# Nanobody design against an HTH cro/C1-type domain-containing protein from Bacillota

Target: MRETIFDEHAMRLLLASKGLTIEAWAKALNISKVTLYRKMSGESDFWRDEIQKTCEFVEEKSLNYIFFASRVT

Starting nanobody, numbered sequentially along its chain: EVQLVESGGGLVQPGGSLRLSCTASGMTSYNYVMGWYRQAPGNQRELAATITSSGLTYYADSVKGRFTISRDKNTVYLQMNSLKPEDTAVYYCHLYYISRDGGSNDYWGQGTQVTVSS

Folding the sequences together gives this model.
């Protein structure tokens, strides 16, 4: 069991708060929408460069609270 | 059932001010984003300002420093100062939240006209 997870809810709210879409995010990462959904669900991991590109896309210095969220038991 | 009731808008001279309000009812989520989008004739709808249920705000560059978004319970206000002719648009209240089943939910107001003209 991983000690950290991707917080999909927080990410979706962040995108909405800045008027950004999943489609635009996938394009910014140069991956398909299907591939992005797999990463968001935890079926695959985000690469380091994808995390950095996400920060650039949403204009935030760090998204550790989203990409490395603590698992709630 | 979620309902958005918006008010405000109107005609104002350049440099003037207006205040928009939007009240949301029937929401069942504590985590949401509310805000204002605007659409000028011939343009796509664009974000103007948003505020989260936790109080975090975001502004488009074109309105930053002139518009202030705030929230009091279920009502969101957009204070628009130093208005320019370029701010002329229909302003739409927007509510976004994720339901417990993971579905995205978007609600839009009817829109209110803001016209900045001498």
């Amino acid at each position: 069991m991983r000690e950290t997870i991707f917080d999909e809810h927080a990410m979706r709210l962040l995108l909405a708060s800045k008027g950004l879409t999943i489609e635009a995010w996938a394009k910014a990462l140069n991956i398909s929408k299907v591939t992005l959904y797999r990463k968001m669900s935890g079926e695959s991991d985000f690469w380091r460069d994808e995390i950095q590109k996400t920060c650039e896309f949403v204009e935030e210095k760090s998204l550790n609270y989203i990409f490395f969220a603590s698992r709630v038991t | 059932e979620v309902q958005l009731v918006e008010s405000g808008g109107g005609l104002v001279q350049p440099g003037g001010s207006l205040r928009l309000s939007c009240t949301a009812s029937g929401m069942t989520s504590y985590n949401y984003v509310m805000g204002w989008y605007r659409q000028a004739p011939g343009n796509q709808r664009e974000l103007a300002a948003t505020i989260t249920s936790s109080g975090l705000t975001y502004y488009a560059d074109s309105v930053k420093g002139r518009f202030t978004i705030s929230r009091d319970k279920n009502t969101v206000y957009l204070q628009m100062n130093s208005l320019k002719p370029e701010d002329t648009a229909v302003y739409y209240c927007h509510l976004y939240y994720i339901s417990r089943d993971g579905g995205s939910n978007d609600y839009w107001g009817q829109g209110t006209q803001v016209t900045v003209s001498s």

Every structure and binding outcome here came from prediction, not measurement.

## Mutant 1

We began with histidine in place of the binder's Tyr32, which grazed target Leu13, and phenylalanine in place of Ile98, which rested against target His9 and Arg12. With these changes, the modelled binder appeared to fall far below the template, our best design so far. No reliable pose emerged. Phenylalanine may have been too bulky, but either change could have been responsible.

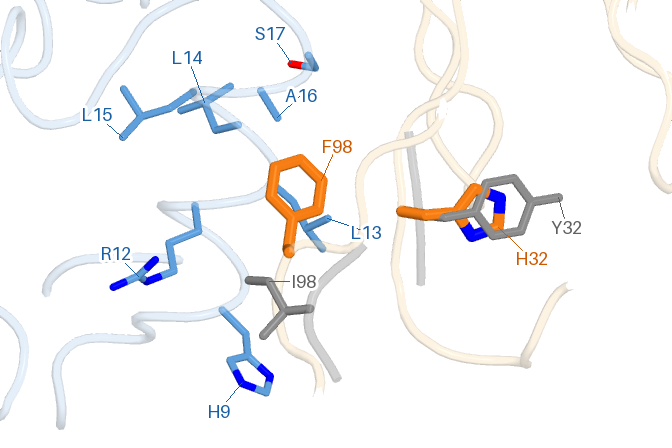
Phe98 and His32 overlaid on the template pose near target His9, Arg12 and Leu13, with old side chains gray, new ones orange and target residues blue. Throughout, dashed lines are the polar contacts of just the one model drawn; only those that persist from model to model count as bonds in the text.

## Mutant 2

Next came isoleucine in place of Thr52, which brushed target Ser17, and asparagine in place of Tyr58, which lay against target Lys18. As a result, predicted affinity increased, and this became the template. Ile52 packed against the target's Leu13 and Ser17, while Asn58 kept the Lys18 contact and hydrogen-bonded to the Ser17 backbone. The backbone of binder Gly102 also gained a bond to target Arg12. Both nonpolar packing and new hydrogen bonds plausibly helped.

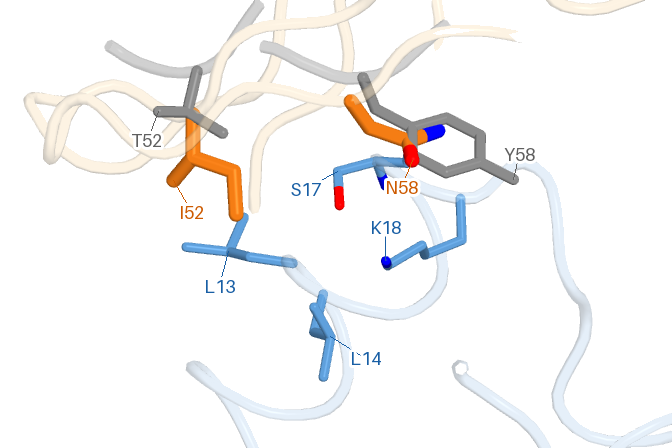
Ile52 and Asn58 beside target Leu13, Ser17 and Lys18.

## Mutant 3

Here we had phenylalanine in place of Tyr96, which touched target Leu13 and Ala16, and glutamine in place of Ser104, which hydrogen-bonded to target Arg12. Swapped into the template, the pair impaired predicted binding. Those interactions all survived, so the contacts did not explain the loss.

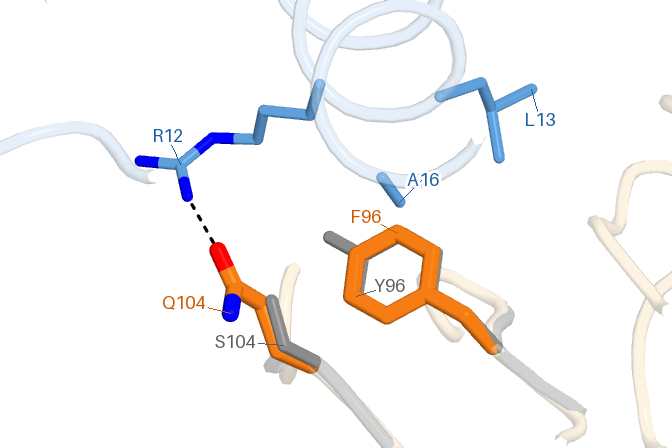
Phe96 and Gln104 beside target Arg12, Leu13 and Ala16.

## Mutant 4

Phenylalanine in place of Tyr96 returned, now with isoleucine in place of Thr57, which had no steady target contact. The modelled binder appeared to match the template, which we kept. Phe96 still met target Leu13 and Ala16, and Ile57 made no lasting contact. The tyrosine hydroxyl thus seemed dispensable, pointing to glutamine as the previous mutant's likelier problem.

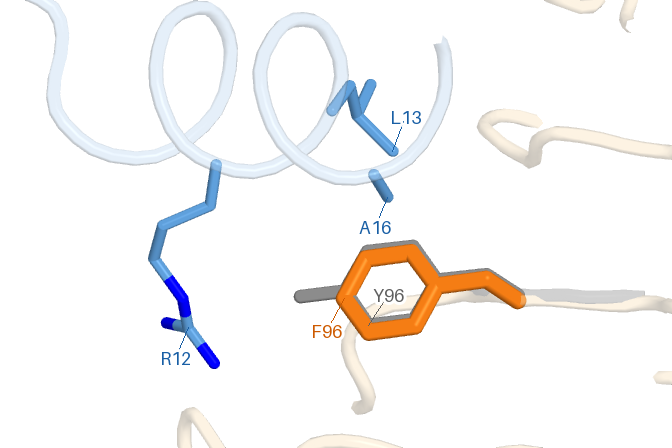
Phe96 beside target Arg12, Leu13 and Ala16.

## Mutant 5

Glutamine went in place of both Thr50 and Ile98. Thr50 packed against target Ser17 and hydrogen-bonded to its backbone; Ile98 now touched target His9, Arg12 and Leu13. Predicted affinity dropped sharply, with no dependable pose. Glutamine may have been too long for one site or too polar for the other.

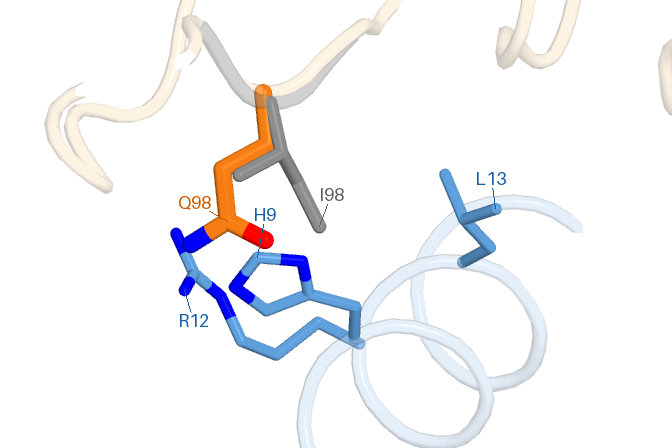
Gln98 overlaid on the template pose near target His9, Arg12 and Leu13.

## Mutant 6

We then had glutamine in place of Tyr96 and arginine in place of Ile98, two residues that together covered target His9, Arg12, Leu13 and Ala16. The swap severely impaired predicted binding, leaving the pose uncertain. It probably sacrificed nonpolar packing while bringing a positive charge near the target's Arg12.

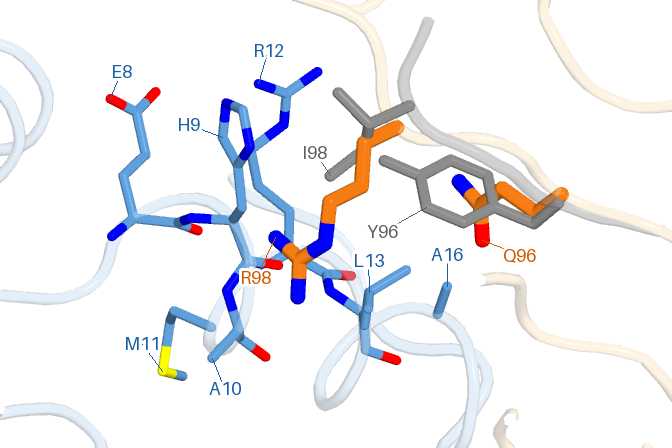
Gln96 and Arg98 overlaid on the template pose near target His9, Arg12, Leu13 and Ala16.

## Mutant 7

This mutant carried arginine in place of Tyr32, at the edge of target Leu13, and tyrosine in place of Asn58, which engaged target Ser17 and Lys18. It appeared to underperform the template greatly, and the prediction gave no trustworthy pose. Reverting position 58 presumably cost a hydrogen bond, but the starting design had tolerated tyrosine there, so Arg32 was also suspect.

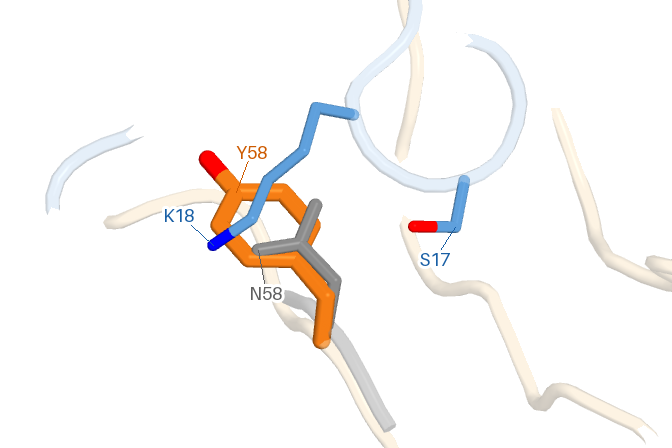
Tyr58 overlaid on the template pose near target Ser17 and Lys18.

## Mutant 8

Now came tryptophan in place of Ile52, which sat against target Leu13 and Ser17, and alanine in place of Gly103, which skimmed target Arg12. Computed affinity decreased steeply, and no pose was convincing. The large indole may have crowded the target helix, or the binder's loop may have needed glycine's flexibility.

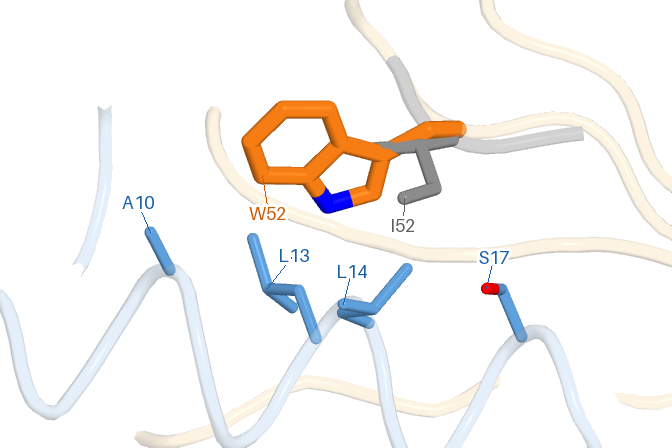
Trp52 overlaid on the template pose near target Leu13, Leu14 and Ser17.

## Mutant 9

The changes were isoleucine in place of Thr50 and valine in place of Ile52, both neighbors of target Ser17. Together they greatly weakened predicted binding, and the binder had no clear placement. Isoleucine lacked the hydroxyl for a hydrogen bond to that serine's backbone, and the shorter valine may have reached less of target Leu13.

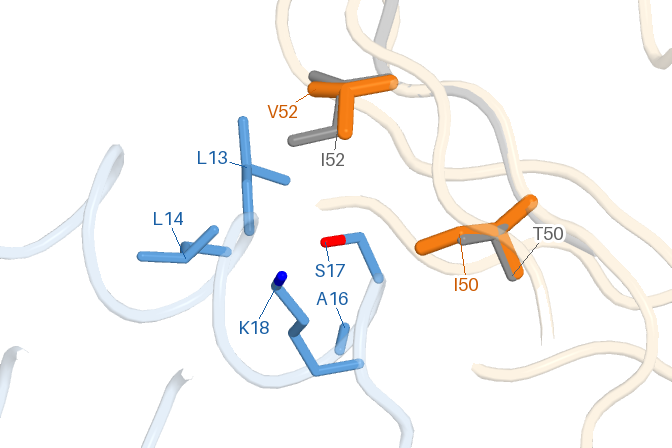
Ile50 and Val52 overlaid on the template pose near target Leu13, Ser17 and Lys18.

## Mutant 10

We tried leucine in place of Ile52, which met target Leu13 and Ser17, and phenylalanine in place of Asn58, which bonded to that serine's backbone. The modelled binder appeared far weaker than the template, without a reliable pose. Phenylalanine's side chain could not supply the bond, and leucine's different branching may have fitted poorly.

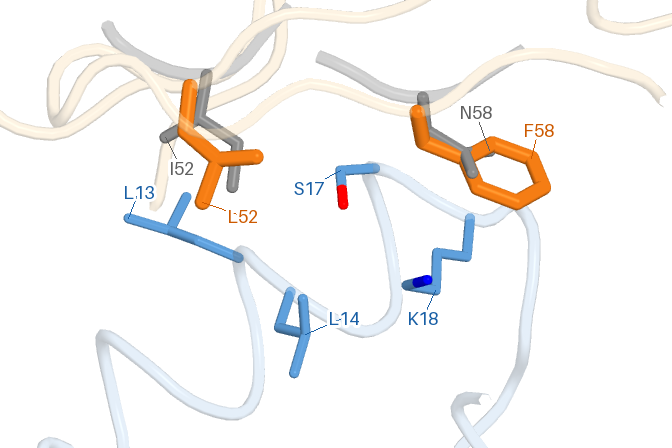
Leu52 and Phe58 with target Leu13, Ser17 and Lys18.

## Mutant 11

Next was valine in place of Tyr32, marginal to target Leu13, with serine in place of Asn58, beside target Ser17 and Lys18. Predicted affinity fell heavily, and the pose was unresolved. Serine may have been too short to replace asparagine's bond, or Tyr32 may have supported its own loop.

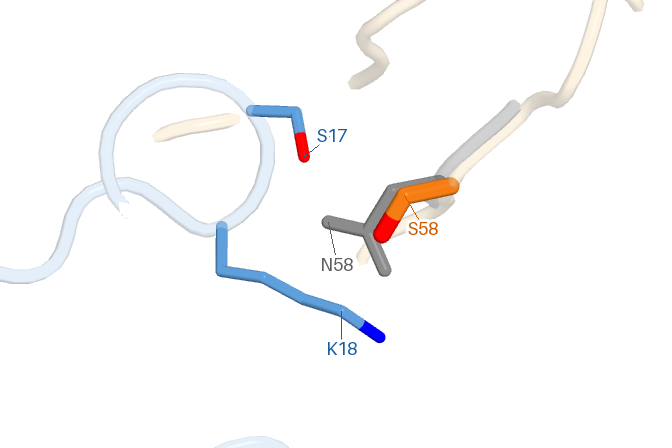
Ser58 overlaid on the template pose near target Ser17 and Lys18.

## Mutant 12

Threonine went in place of Asn58, the partner of target Ser17, and tryptophan in place of Tyr96, which covered target Leu13 and Ala16. These changes badly impaired computed binding, and no credible pose remained. Threonine perhaps lacked the reach, or tryptophan overfilled a space suited to one ring.

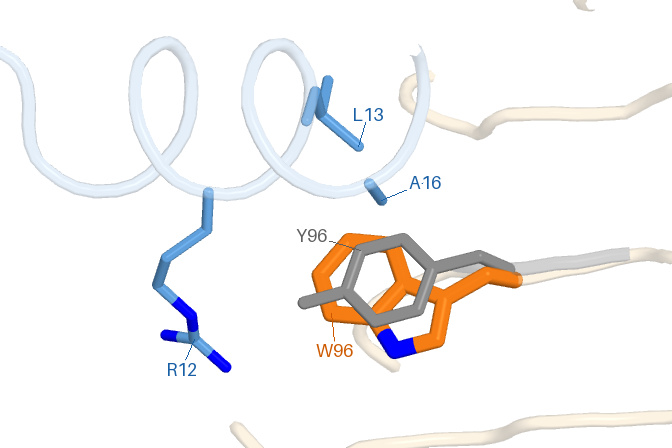
Trp96 overlaid on the template pose near target Arg12, Leu13 and Ala16.

## Mutant 13

Here serine stood in place of Tyr32, which lightly touched target Leu13, and histidine in place of Thr50, which bonded to target Ser17. The binder was predicted to trail the template by far, with no dependable pose. Histidine may not have fitted threonine's small site. Every mutant altering Tyr32 had also fared poorly, though always with a second change.

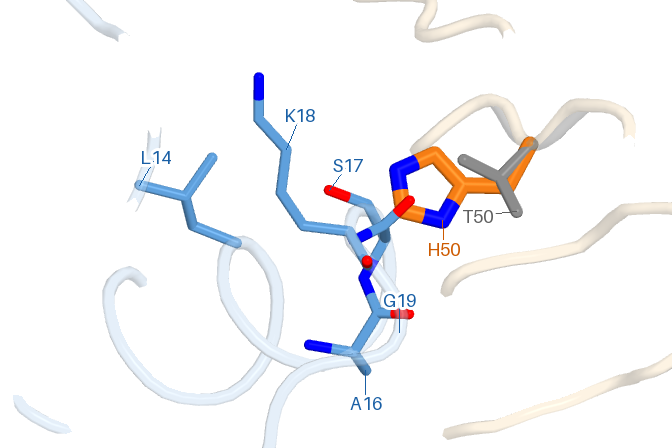
His50 overlaid on the template pose near target Ala16, Ser17 and Lys18.

## Mutant 14

We moved to lysine in place of Asn31, which grazed target Leu13, and asparagine in place of Asp106, which had no steady target contact. Predicted affinity rose, and this became the template. Lys31 hydrogen-bonded to target His9 and packed against both His9 and Leu13, while Asn106 made no lasting contact. Lysine's longer reach was the likelier contributor, although the lost negative charge may have mattered.

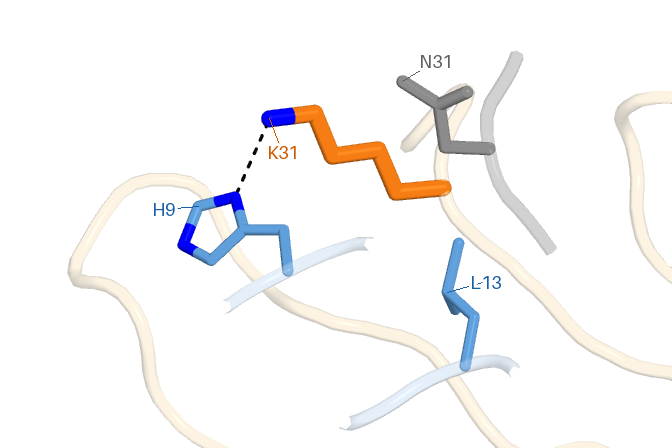
Lys31 beside target His9 and Leu13.

## Mutant 15

Then came leucine in place of Tyr96 and serine in place of Ile98. Both originals touched target Leu13, and Tyr96 now also hydrogen-bonded to target Arg12. The swap sharply reduced predicted binding and left no convincing pose. The smaller side chains probably covered too little of the helix.

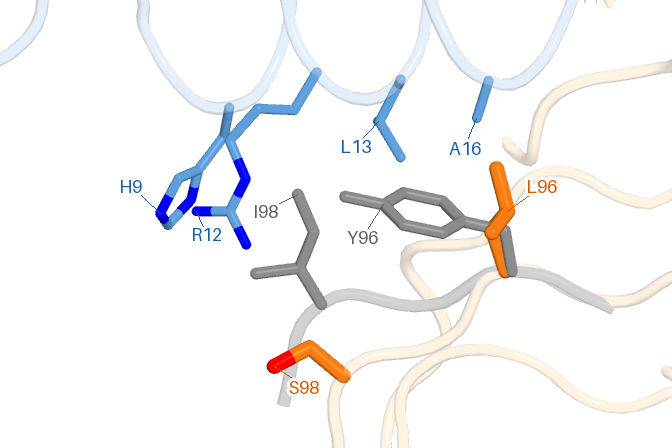
Leu96 and Ser98 overlaid on the template pose near target His9, Arg12, Leu13 and Ala16.

## Mutant 16

This mutant had histidine in place of Gly102 and alanine in place of Ser104, both hydrogen-bond partners of target Arg12. The modelled binder appeared to underperform the template. His102 kept the backbone bond, but Ala104, lacking a hydroxyl, only brushed the arginine. Binder Lys31 also lost its bond to target His9, and both Lys31 and Ile98 lost contact with target Leu13, suggesting a wider loosening.

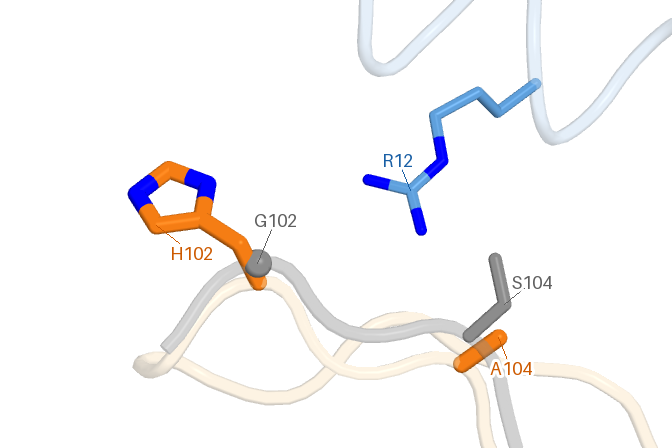
His102 and Ala104 beside target Arg12.

## Mutant 17

We put aspartate in place of Tyr30, which had no steady target contact, and tyrosine in place of Lys31, which engaged target His9 and Leu13. Predicted affinity increased, and this became the template. Tyr31 packed against both residues without lysine's hydrogen bond, while Asp30 made no lasting contact. A broad ring may have covered this patch better, though the two changes were not separated.

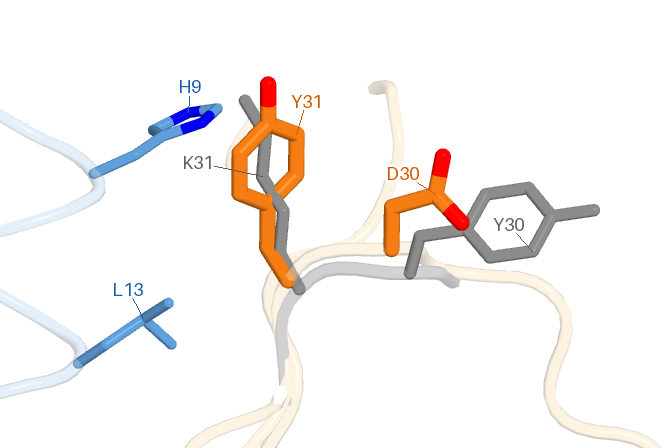
Asp30 and Tyr31 with target His9 and Leu13.

## Mutant 18

Glycine went in place of Tyr31 and asparagine in place of Ile98, both of which lay against target His9 and Leu13. The pair greatly impaired predicted binding, and no reliable pose emerged. Stripping two large side chains from one patch probably left too little packing.

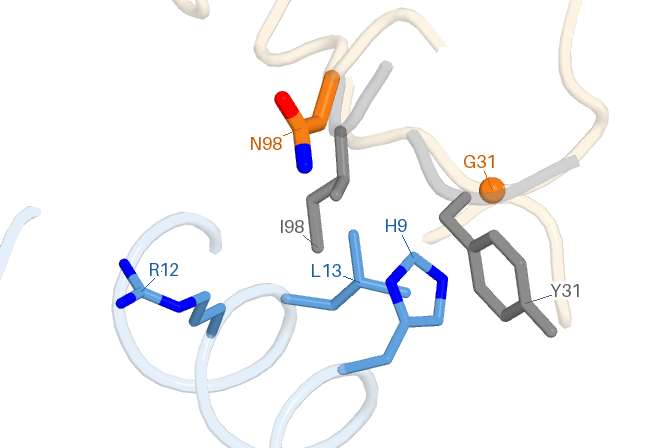
Gly31 and Asn98 with target His9, Arg12 and Leu13.

## The best design and what the predictions favored

Mutant 17 was best overall, carrying Asp30, Tyr31, Ile52, Asn58 and Asn106. It had a confidently modelled interface and was predicted to bind far better than the starting design.

Final sequence: EVQLVESGGGLVQPGGSLRLSCTASGMTSDYYVMGWYRQAPGNQRELAATIISSGLTNYADSVKGRFTISRDKNTVYLQMNSLKPEDTAVYYCHLYYISRDGGSNNYWGQGTQVTVSS

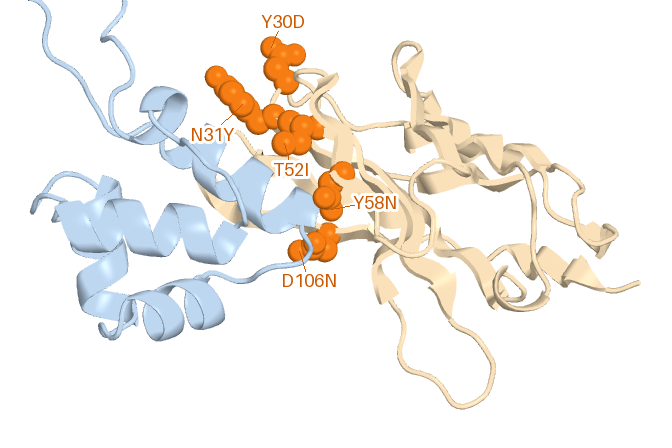
The final complex, with the target pale blue, the binder pale orange and side chains differing from the start as orange spheres.

The predictions favored nonpolar cover along one target helix, centered on Leu13. The binder supplied this with tyrosine at 31, valine at 33, isoleucine at 52 and 98, and a single aromatic ring at 96. Its framework Leu47 rested against target Lys18.

They also favored compact hydrogen-bond partners on either side: binder Thr50 and Asn58 for the backbone of target Ser17, and binder Ser104 and the Gly102 backbone for target Arg12.

The changes to avoid appeared to be polar or bulkier residues at 98, tryptophan at 52 or 96, and replacement of Tyr32, Thr50, Asn58 or Ser104. Because changes always came in pairs, these position-by-position preferences remained inferences.